Q: What is the target, and which sequences are involved?

A: It is an SCP2 domain-containing protein from Paenibacillus. The site is a mostly helical surface with adjoining loops, and the binder is a nanobody.

Q: The target sequence is: MGIRDEVEQIVQKINGKPERIRSLQAVYQFNLGNGEFLQVKFHGGQAELFDGTPHKADCRIILSEETFRKLLNNQLNAIAAYMSGALKVEGKLSLAFKLADVLKACF

The starting nanobody is: EVQLVESGGGVVQPGGSLRLSCAASGFISRVDGMYWYRQAAGIERELIATITPWGTINYVDSVKGRFTISRDNSENTMYLQMNSLRAEDTGLYYCAREVKDERRPHYWGQGTLVTVSS

In silico complex, binder last:
């Protein structure tokens, strides 16, 4: 199963619990370091996955696919990953921590 | 321009408690993240606690369960309640707040010193 399909499954889980995203309005961009980009847009209490970079990102997260899988499966300590450089953030850092919280709530 | 002023530092014995405050002068945007950092002598500043505009709170593992970050209703004042203090908690504590479109907090306080010694 490819990383895009894994993200789609997580987006479905997020949408099943809209309380944590009701006030979240942001576009996250994931740069996987191989020329591949994905975006997740939070709007109106919903999350939507996009290929590439069709929207202007509020939070750009740079990480490997391996690190991304850990993040998606609530197996990554966000502060530790940020401090070590395993996860780099451009844009609003508070959005990165909010995303980690949203993903944690799916488990 | 926003000015941040920390207070509440001091000397305390191991096992003791302190409450740090970070007061802002000027207008504060409610959509900005709030942060506590600490710096021991000769070491780079360490991010130890965060609170997002949505109320998400994170701690570094070394302080989880002992420290609590919070803010008042106006969000002009942020707090760090520090319990069960240890010698390794000694350092200069800074509050910080994000600026829009910045990767790192832009507004910094001058710091407040916490010394944990017997």
């Amino acid at each position: 199963m490819g990383i895009r399909d894994e993200v789609e499954q997580i987006v479905q889980k997020i949408n099943g619990k809209p309380e944590r995203i009701r006030s979240l309005q942001a576009v996250y961009q994931f740069n996987l370091g191989n020329g591949e980009f994905l975006q997740v847009k939070f709007h109106g209490g919903q999350a939507e996955l996009f290929d590439g970079t069709p929207h202007k990102a509020d939070c750009r997260i740079i990480l490997s696919e391996e690190t991304f899988r850990k993040l998606l499966n609530n197996q990554l300590n966000a502060i530790a990953a940020y401090m070590s450089g395993a996860l780099k953030v451009e844009g609003k850092l508070s959005l990165a921590f909010k995303l980690a919280d949203v993903l944690k709530a799916c488990f | 321009e926003v000015q941040l002023v920390e207070s509440g530092g001091g000397v305390v014995q191991p096992g003791g408690s302190l409450r740090l405050s970070c007061a802002a002068s000027g207008f504060i945007s409610r959509v900005d993240g709030m942060y506590w950092y600490r710096q021991a002598a000769g070491i780079e500043r360490e991010l130890i606690a965060t609170i997002t505009p949505w109320g998400t709170i994170n701690y570094v593992d070394s302080v989880k369960g002992r420290f609590t970050i919070s803010r008042d209703n106006s969000e002009n004042t942020m707090y760090l309640q520090m319990n069960s203090l240890r010698a390794e908690d000694t350092g200069l504590y800074y509050c910080a707040r994000e600026v829009k479109d910045e990767r790192r907090p832009h507004y910094w306080g001058q710091g407040t010193l916490v010394t944990v010694s017997s």

How should I read the outcomes?

A: All structures and binding outcomes here are computed, and none is measured. Each design is compared with the current lead, initially the starting nanobody. Numbering runs sequentially along each chain, without an antibody scheme.

Q: Does Thr56Lys, in CDR2, make the binder weaker or stronger?

A: Weaker, by prediction, so Thr56 stays. Threonine only grazes the target's Asp101. Lysine might seem a natural partner for that acid, but the variant has no reliable pose to explain the loss.

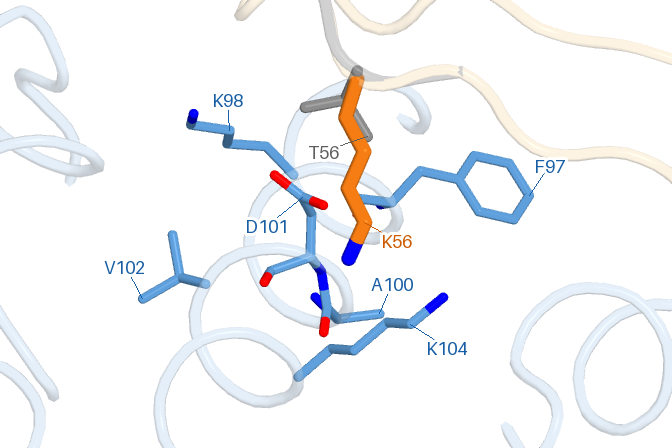
Thr56Lys is laid onto the earlier pose, with the old side chain gray, the new one orange and target residues, including Lys98, Asp101 and Lys104, blue. In every panel, a dashed line is a polar contact in that particular model; a bond that most other predictions lack is treated as absent in the text.

Q: What is the verdict on Tyr59Trp, also in CDR2?

A: Unfavourable; predicted binding goes down, and the lead is unchanged. Tyr59 has no consistent contact with the target, and the tryptophan design cannot be placed with confidence, so the cause is unclear.

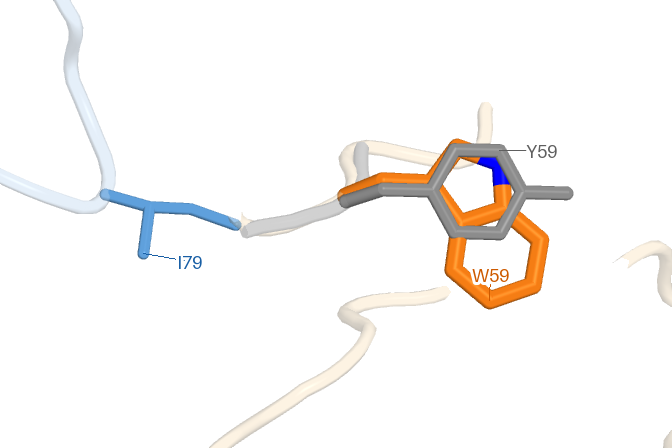
Tyr59Trp is overlaid on the earlier pose near target Ile79.

Q: Would Thr52Met, in the same loop, raise or lower binding?

A: It is expected to raise it, and this design becomes the current lead. Threonine rests against the target's Phe97, while methionine reaches both Phe97 and Ser94. The binder's Trp54 also gains a hydrogen bond to target Asp101. The longer, flexible side chain probably fills the space along this helix better.

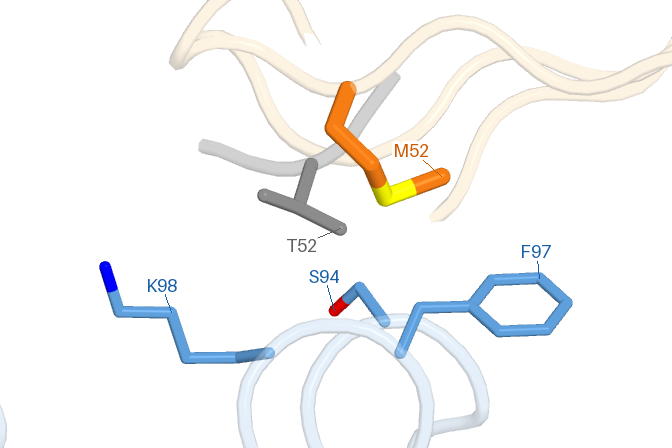
Thr52Met is shown with target Ser94, Phe97 and Lys98.

Q: How does the Glu98Trp version, edited in CDR3, compare with the current lead?

A: It is predicted to be a far poorer binder, so Glu98 stays. Glutamate lies against target Lys92 and Ser94, hydrogen bonding to the backbone of Leu93 and Ser94 and to the Ser94 side chain. The variant has no dependable pose. A bulky indole presumably cannot replace a carboxylate in that network.

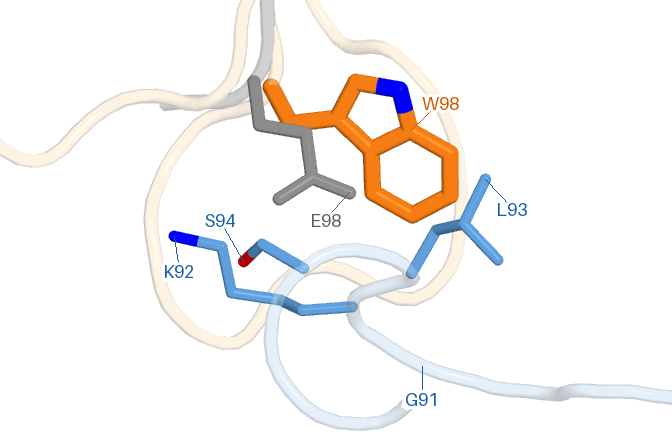
Glu98Trp is laid onto the earlier pose beside target Lys92, Leu93 and Ser94.

Q: Is Trp54Glu, in CDR2, expected to change affinity?

A: Yes, a large decrease is expected, and the edit is dropped. Trp54 sits against target Ser94 and Lys98 and hydrogen bonds to Asp101. With glutamate, no convincing pose emerges. It likely gives up the ring's broad surface while bringing negative charge near Asp101.

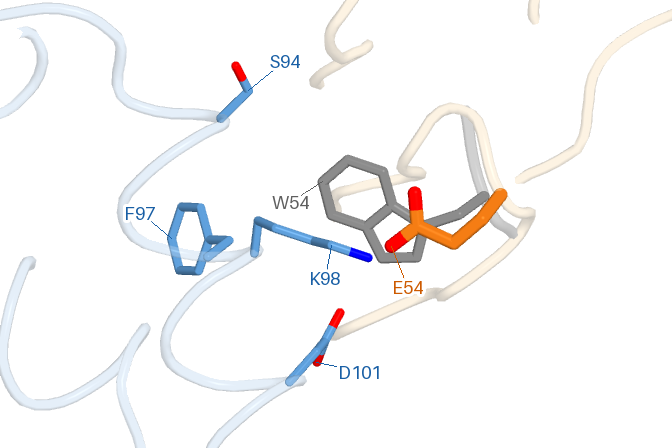
Trp54Glu is shown with target Ser94, Phe97, Lys98 and Asp101.

Q: Were the binder to carry Thr50Pro, at the start of CDR2, how would it fare?

A: Far worse in the predictions, so threonine remains. Thr50 leans on target Phe97, whereas the proline design has no reliable placement. Proline restricts the backbone and lacks an amide hydrogen, so it may distort the strand supporting this loop.

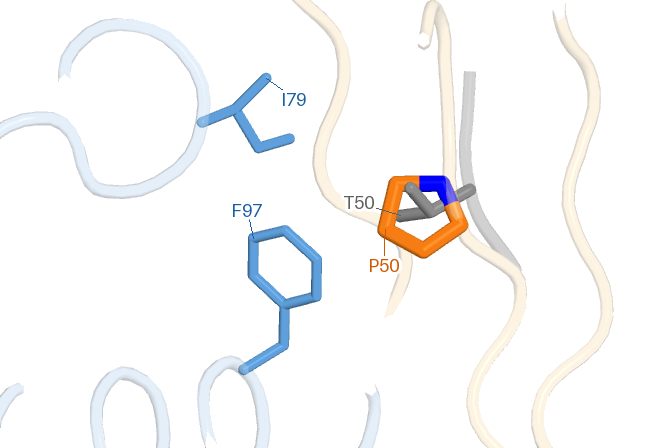
Thr50Pro is shown with target Ile79 and Phe97.

Q: Does Val99Tyr, in CDR3, weaken or strengthen binding?

A: It is predicted to weaken it greatly, and the lead stands. Val99 hydrogen bonds through its backbone to target Lys92. The variant's pose is uncertain, but the larger side chain may shift the loop and disturb that bond.

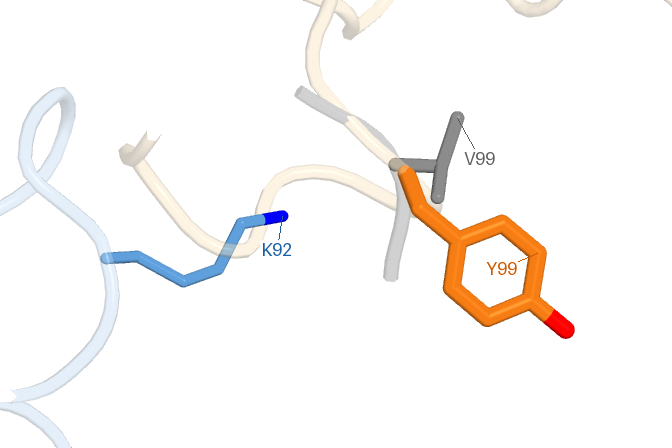
Val99Tyr is overlaid on the earlier pose near target Lys92.

Q: What verdict would you give Trp54Tyr?

A: Very unfavourable; modelled binding falls sharply, so Trp54 stays. No trustworthy pose shows tyrosine taking over the contacts with target Ser94, Lys98 and Asp101. An aromatic ring with a hydrogen bond donor is apparently not enough, which suggests that the indole's size and geometry matter.

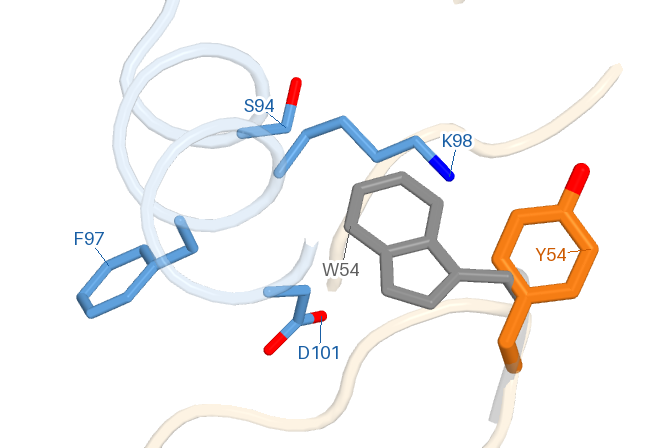
Trp54Tyr is shown with target Ser94, Phe97, Lys98 and Asp101.

Q: Would Tyr35Leu, in CDR1, raise or lower binding?

A: It is expected to lower it greatly and is not kept. Tyr35 presses against target Leu93 and hydrogen bonds to the backbone of Ser94. The leucine design cannot be placed confidently. Leucine is hydrophobic too, but probably lacks the reach, and it has no hydroxyl.

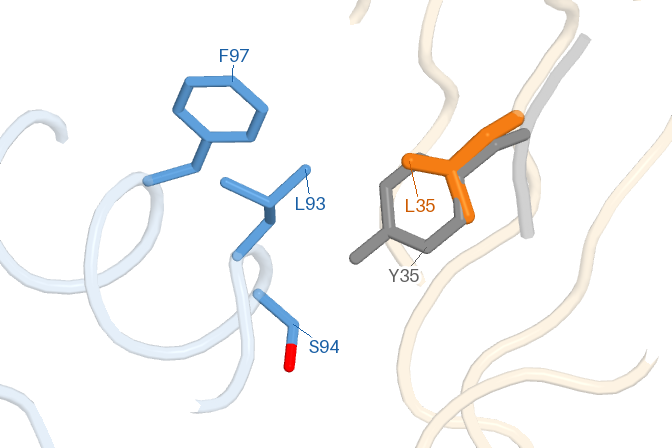
Tyr35Leu is shown with target Leu93, Ser94 and Phe97.

Q: How does the Pro53Ser version, edited in CDR2, compare with the current lead?

A: It is a far better binder by prediction, and becomes the current lead, retaining Met52. Pro53 touches target Ser94 in the starting design, but with Met52 present neither proline nor serine makes a lasting contact. Contacts therefore don't explain the gain. Serine may let the loop settle into a more suitable shape.

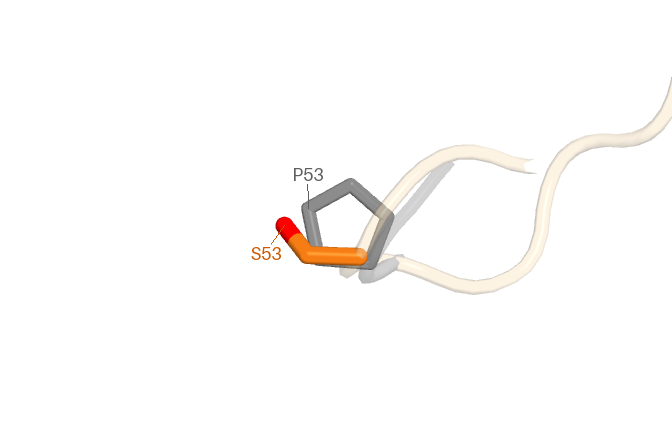
Pro53Ser is shown with no target residue close enough to draw.

Q: Is His106Trp, in CDR3, expected to change affinity?

A: Yes, an increase is expected, and Trp106 joins Met52 and Ser53 in the current lead. Histidine only brushes target Gly91, while tryptophan rests on Leu93. Binder Leu47 also gains contact with target Phe97, and binder Glu98 with Leu93. The larger ring plausibly covers that hydrophobic leucine better.

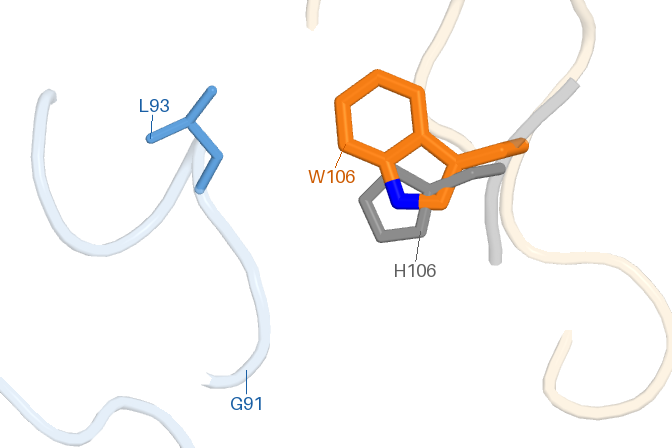
His106Trp is shown with target Gly91 and Leu93.

Q: Were this lead to carry Val99Tyr, how would it fare?

A: Worse, the predictions say, so valine stays. The backbone hydrogen bond to target Lys92 gives way to a glancing contact, and binder Glu98 loses its salt bridge to that lysine. Binder Glu102 also comes near the like-charged target Asp58. This fits the idea that tyrosine displaces CDR3.

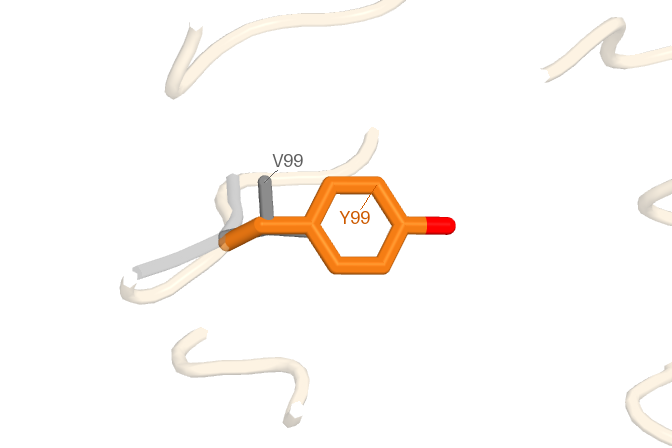
Val99Tyr is shown with no target residue near enough to draw.

Q: Does Trp54Met make the binder weaker or stronger?

A: Much weaker, as modelled, and the lead is unchanged. Trp54 now covers target Ser94, Phe97 and Lys98 and bonds to Asp101, while methionine merely skims Ser23 and Lys98. Binder Glu98 also loses its packing against Ser94. New contacts from binder Asp32, Tyr35 and Val60 apparently cannot make up for the missing indole.

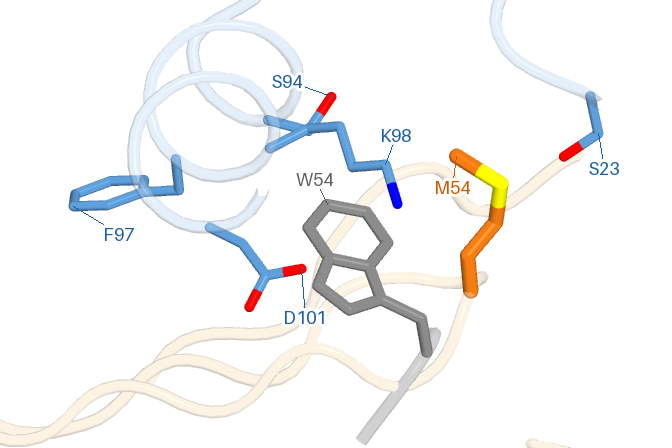
Trp54Met is shown with target Ser23, Ser94, Phe97, Lys98 and Asp101.

Q: What is the verdict on Tyr59Lys?

A: Neutral; predicted binding is about flat, so the lead keeps tyrosine. Both side chains only graze target Ile79, suggesting that this position lies at the rim of the interface.

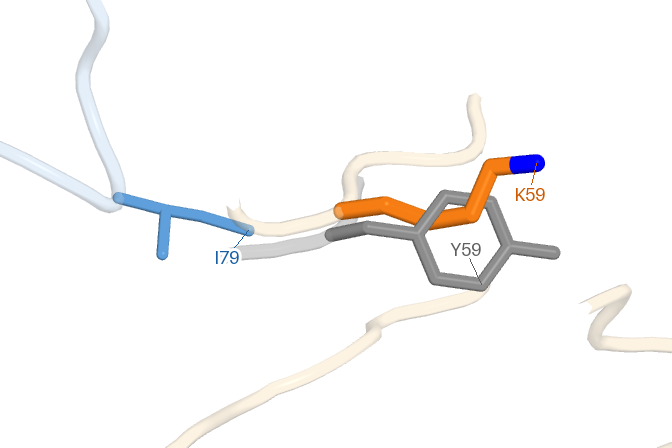
Tyr59Lys is shown with target Ile79.

Q: Would Asp32Lys, in CDR1, raise or lower binding?

A: It is expected to lower it sharply, so Asp32 stays. Aspartate forms a salt bridge with target Lys92, whereas lysine scarcely reaches Ser94. Binder Glu98 loses its own bridge to Lys92 and binder Met52 its contact with Ser94, although binder Glu102 picks up a bridge to Lys92. Positive charge probably unsettles the pairing around that target lysine.

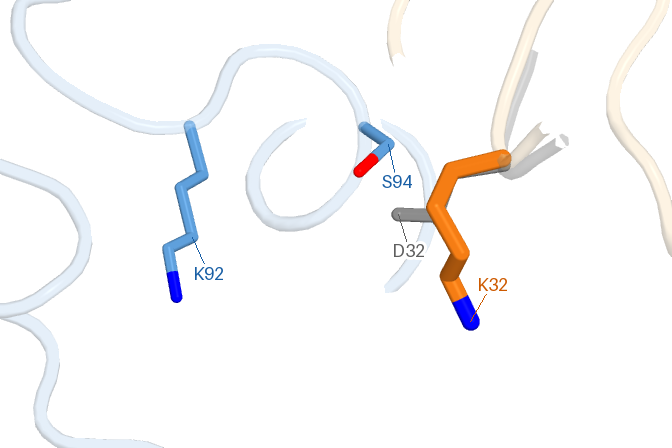
Asp32Lys is shown with target Lys92 and Ser94.

Q: How does the Tyr59Asp version compare with the current lead?

A: They are predicted to be on par, and the edit is not carried forward. Aspartate, like tyrosine, just brushes target Ile79, while binder Val60 gains contact there. Position 59 seems to tolerate either charge, though the bulkier tryptophan fares worse in the starting design.

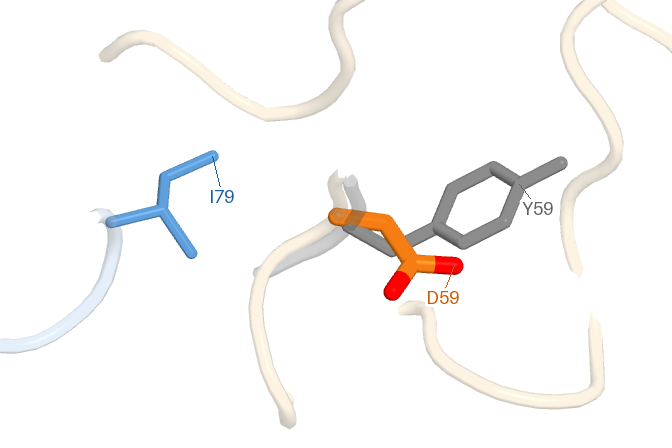
Tyr59Asp is shown with target Ile79.

Q: Is Met52Leu expected to change affinity?

A: Yes, a decrease is expected, so methionine remains. Its packing against target Ser94 and Phe97 gives way to faint contacts with Phe97 and Asp101. Binder Tyr35 gains contact with Phe97 as Trp54 loses it, and binder Glu98 loses its Lys92 salt bridge and Ser94 packing. Unbranched methionine may fit here better than branched leucine or threonine.

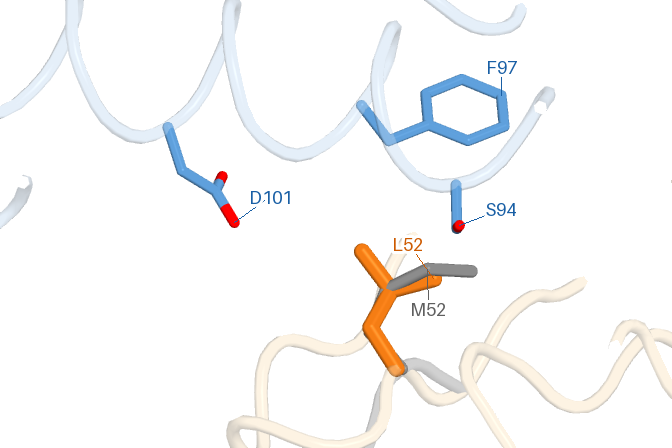
Met52Leu is shown with target Ser94, Phe97 and Asp101.

Q: Were the binder to carry Asp32Arg, how would it fare?

A: Far worse, by prediction, and the lead stands. Arginine hydrogen bonds to target Ser94, and binder Val60 gains contact with target Ile79, but the salt bridges from binder Asp32 and Glu98 to target Lys92 disappear. As with lysine, charge reversal is the likely problem.

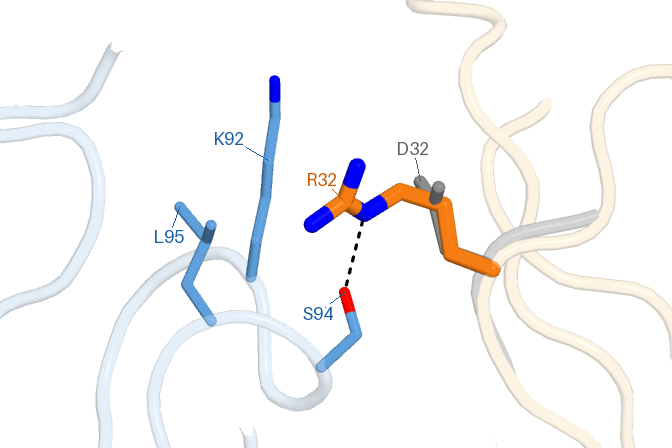
Asp32Arg is shown with target Lys92, Ser94 and Leu95.

Q: Which design comes out best overall?

A: The one carrying Thr52Met, Pro53Ser and His106Trp. It is predicted to bind far better than the start, with a confidently modelled interface.

Its sequence is: EVQLVESGGGVVQPGGSLRLSCAASGFISRVDGMYWYRQAAGIERELIATIMSWGTINYVDSVKGRFTISRDNSENTMYLQMNSLRAEDTGLYYCAREVKDERRPWYWGQGTLVTVSS

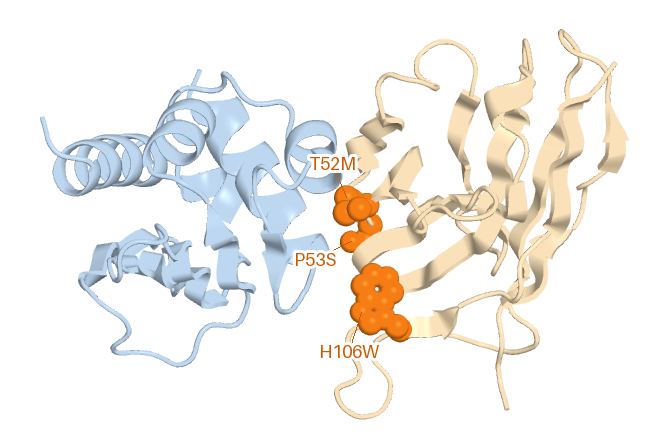
The final complex shows the target in pale blue, the binder in pale orange and the side chains that differ from the start as orange spheres.

Q: What does this target want from a binder?

A: Around target Lys92, the predictions favor acidic side chains. Binder Asp32 and Glu98 both pair with it, Glu98 also hydrogen bonds to target Leu93 and Ser94, and binder Val99 adds a backbone bond to the lysine. Over Leu93 they favor aromatic rings, supplied by binder Tyr35 and Trp106.

Around target Phe97, they favor a flexible methionine at binder position 52 and tryptophan at 54, with serine rather than proline between them. Binder Leu47, Thr50 and Asn58 also surround Phe97, and Leu47 extends to target Ile79, Tyr82 and Met83. Binder Trp54 and Thr56 hydrogen bond to target Asp101.

On the binder, the predictions argue against positive charge at 32, lysine at 56, proline at 50, leucine at 35 or 52, tyrosine at 99, tryptophan at 59 or 98, and replacing Trp54. Position 59 accepts either charge, but with no expected gain.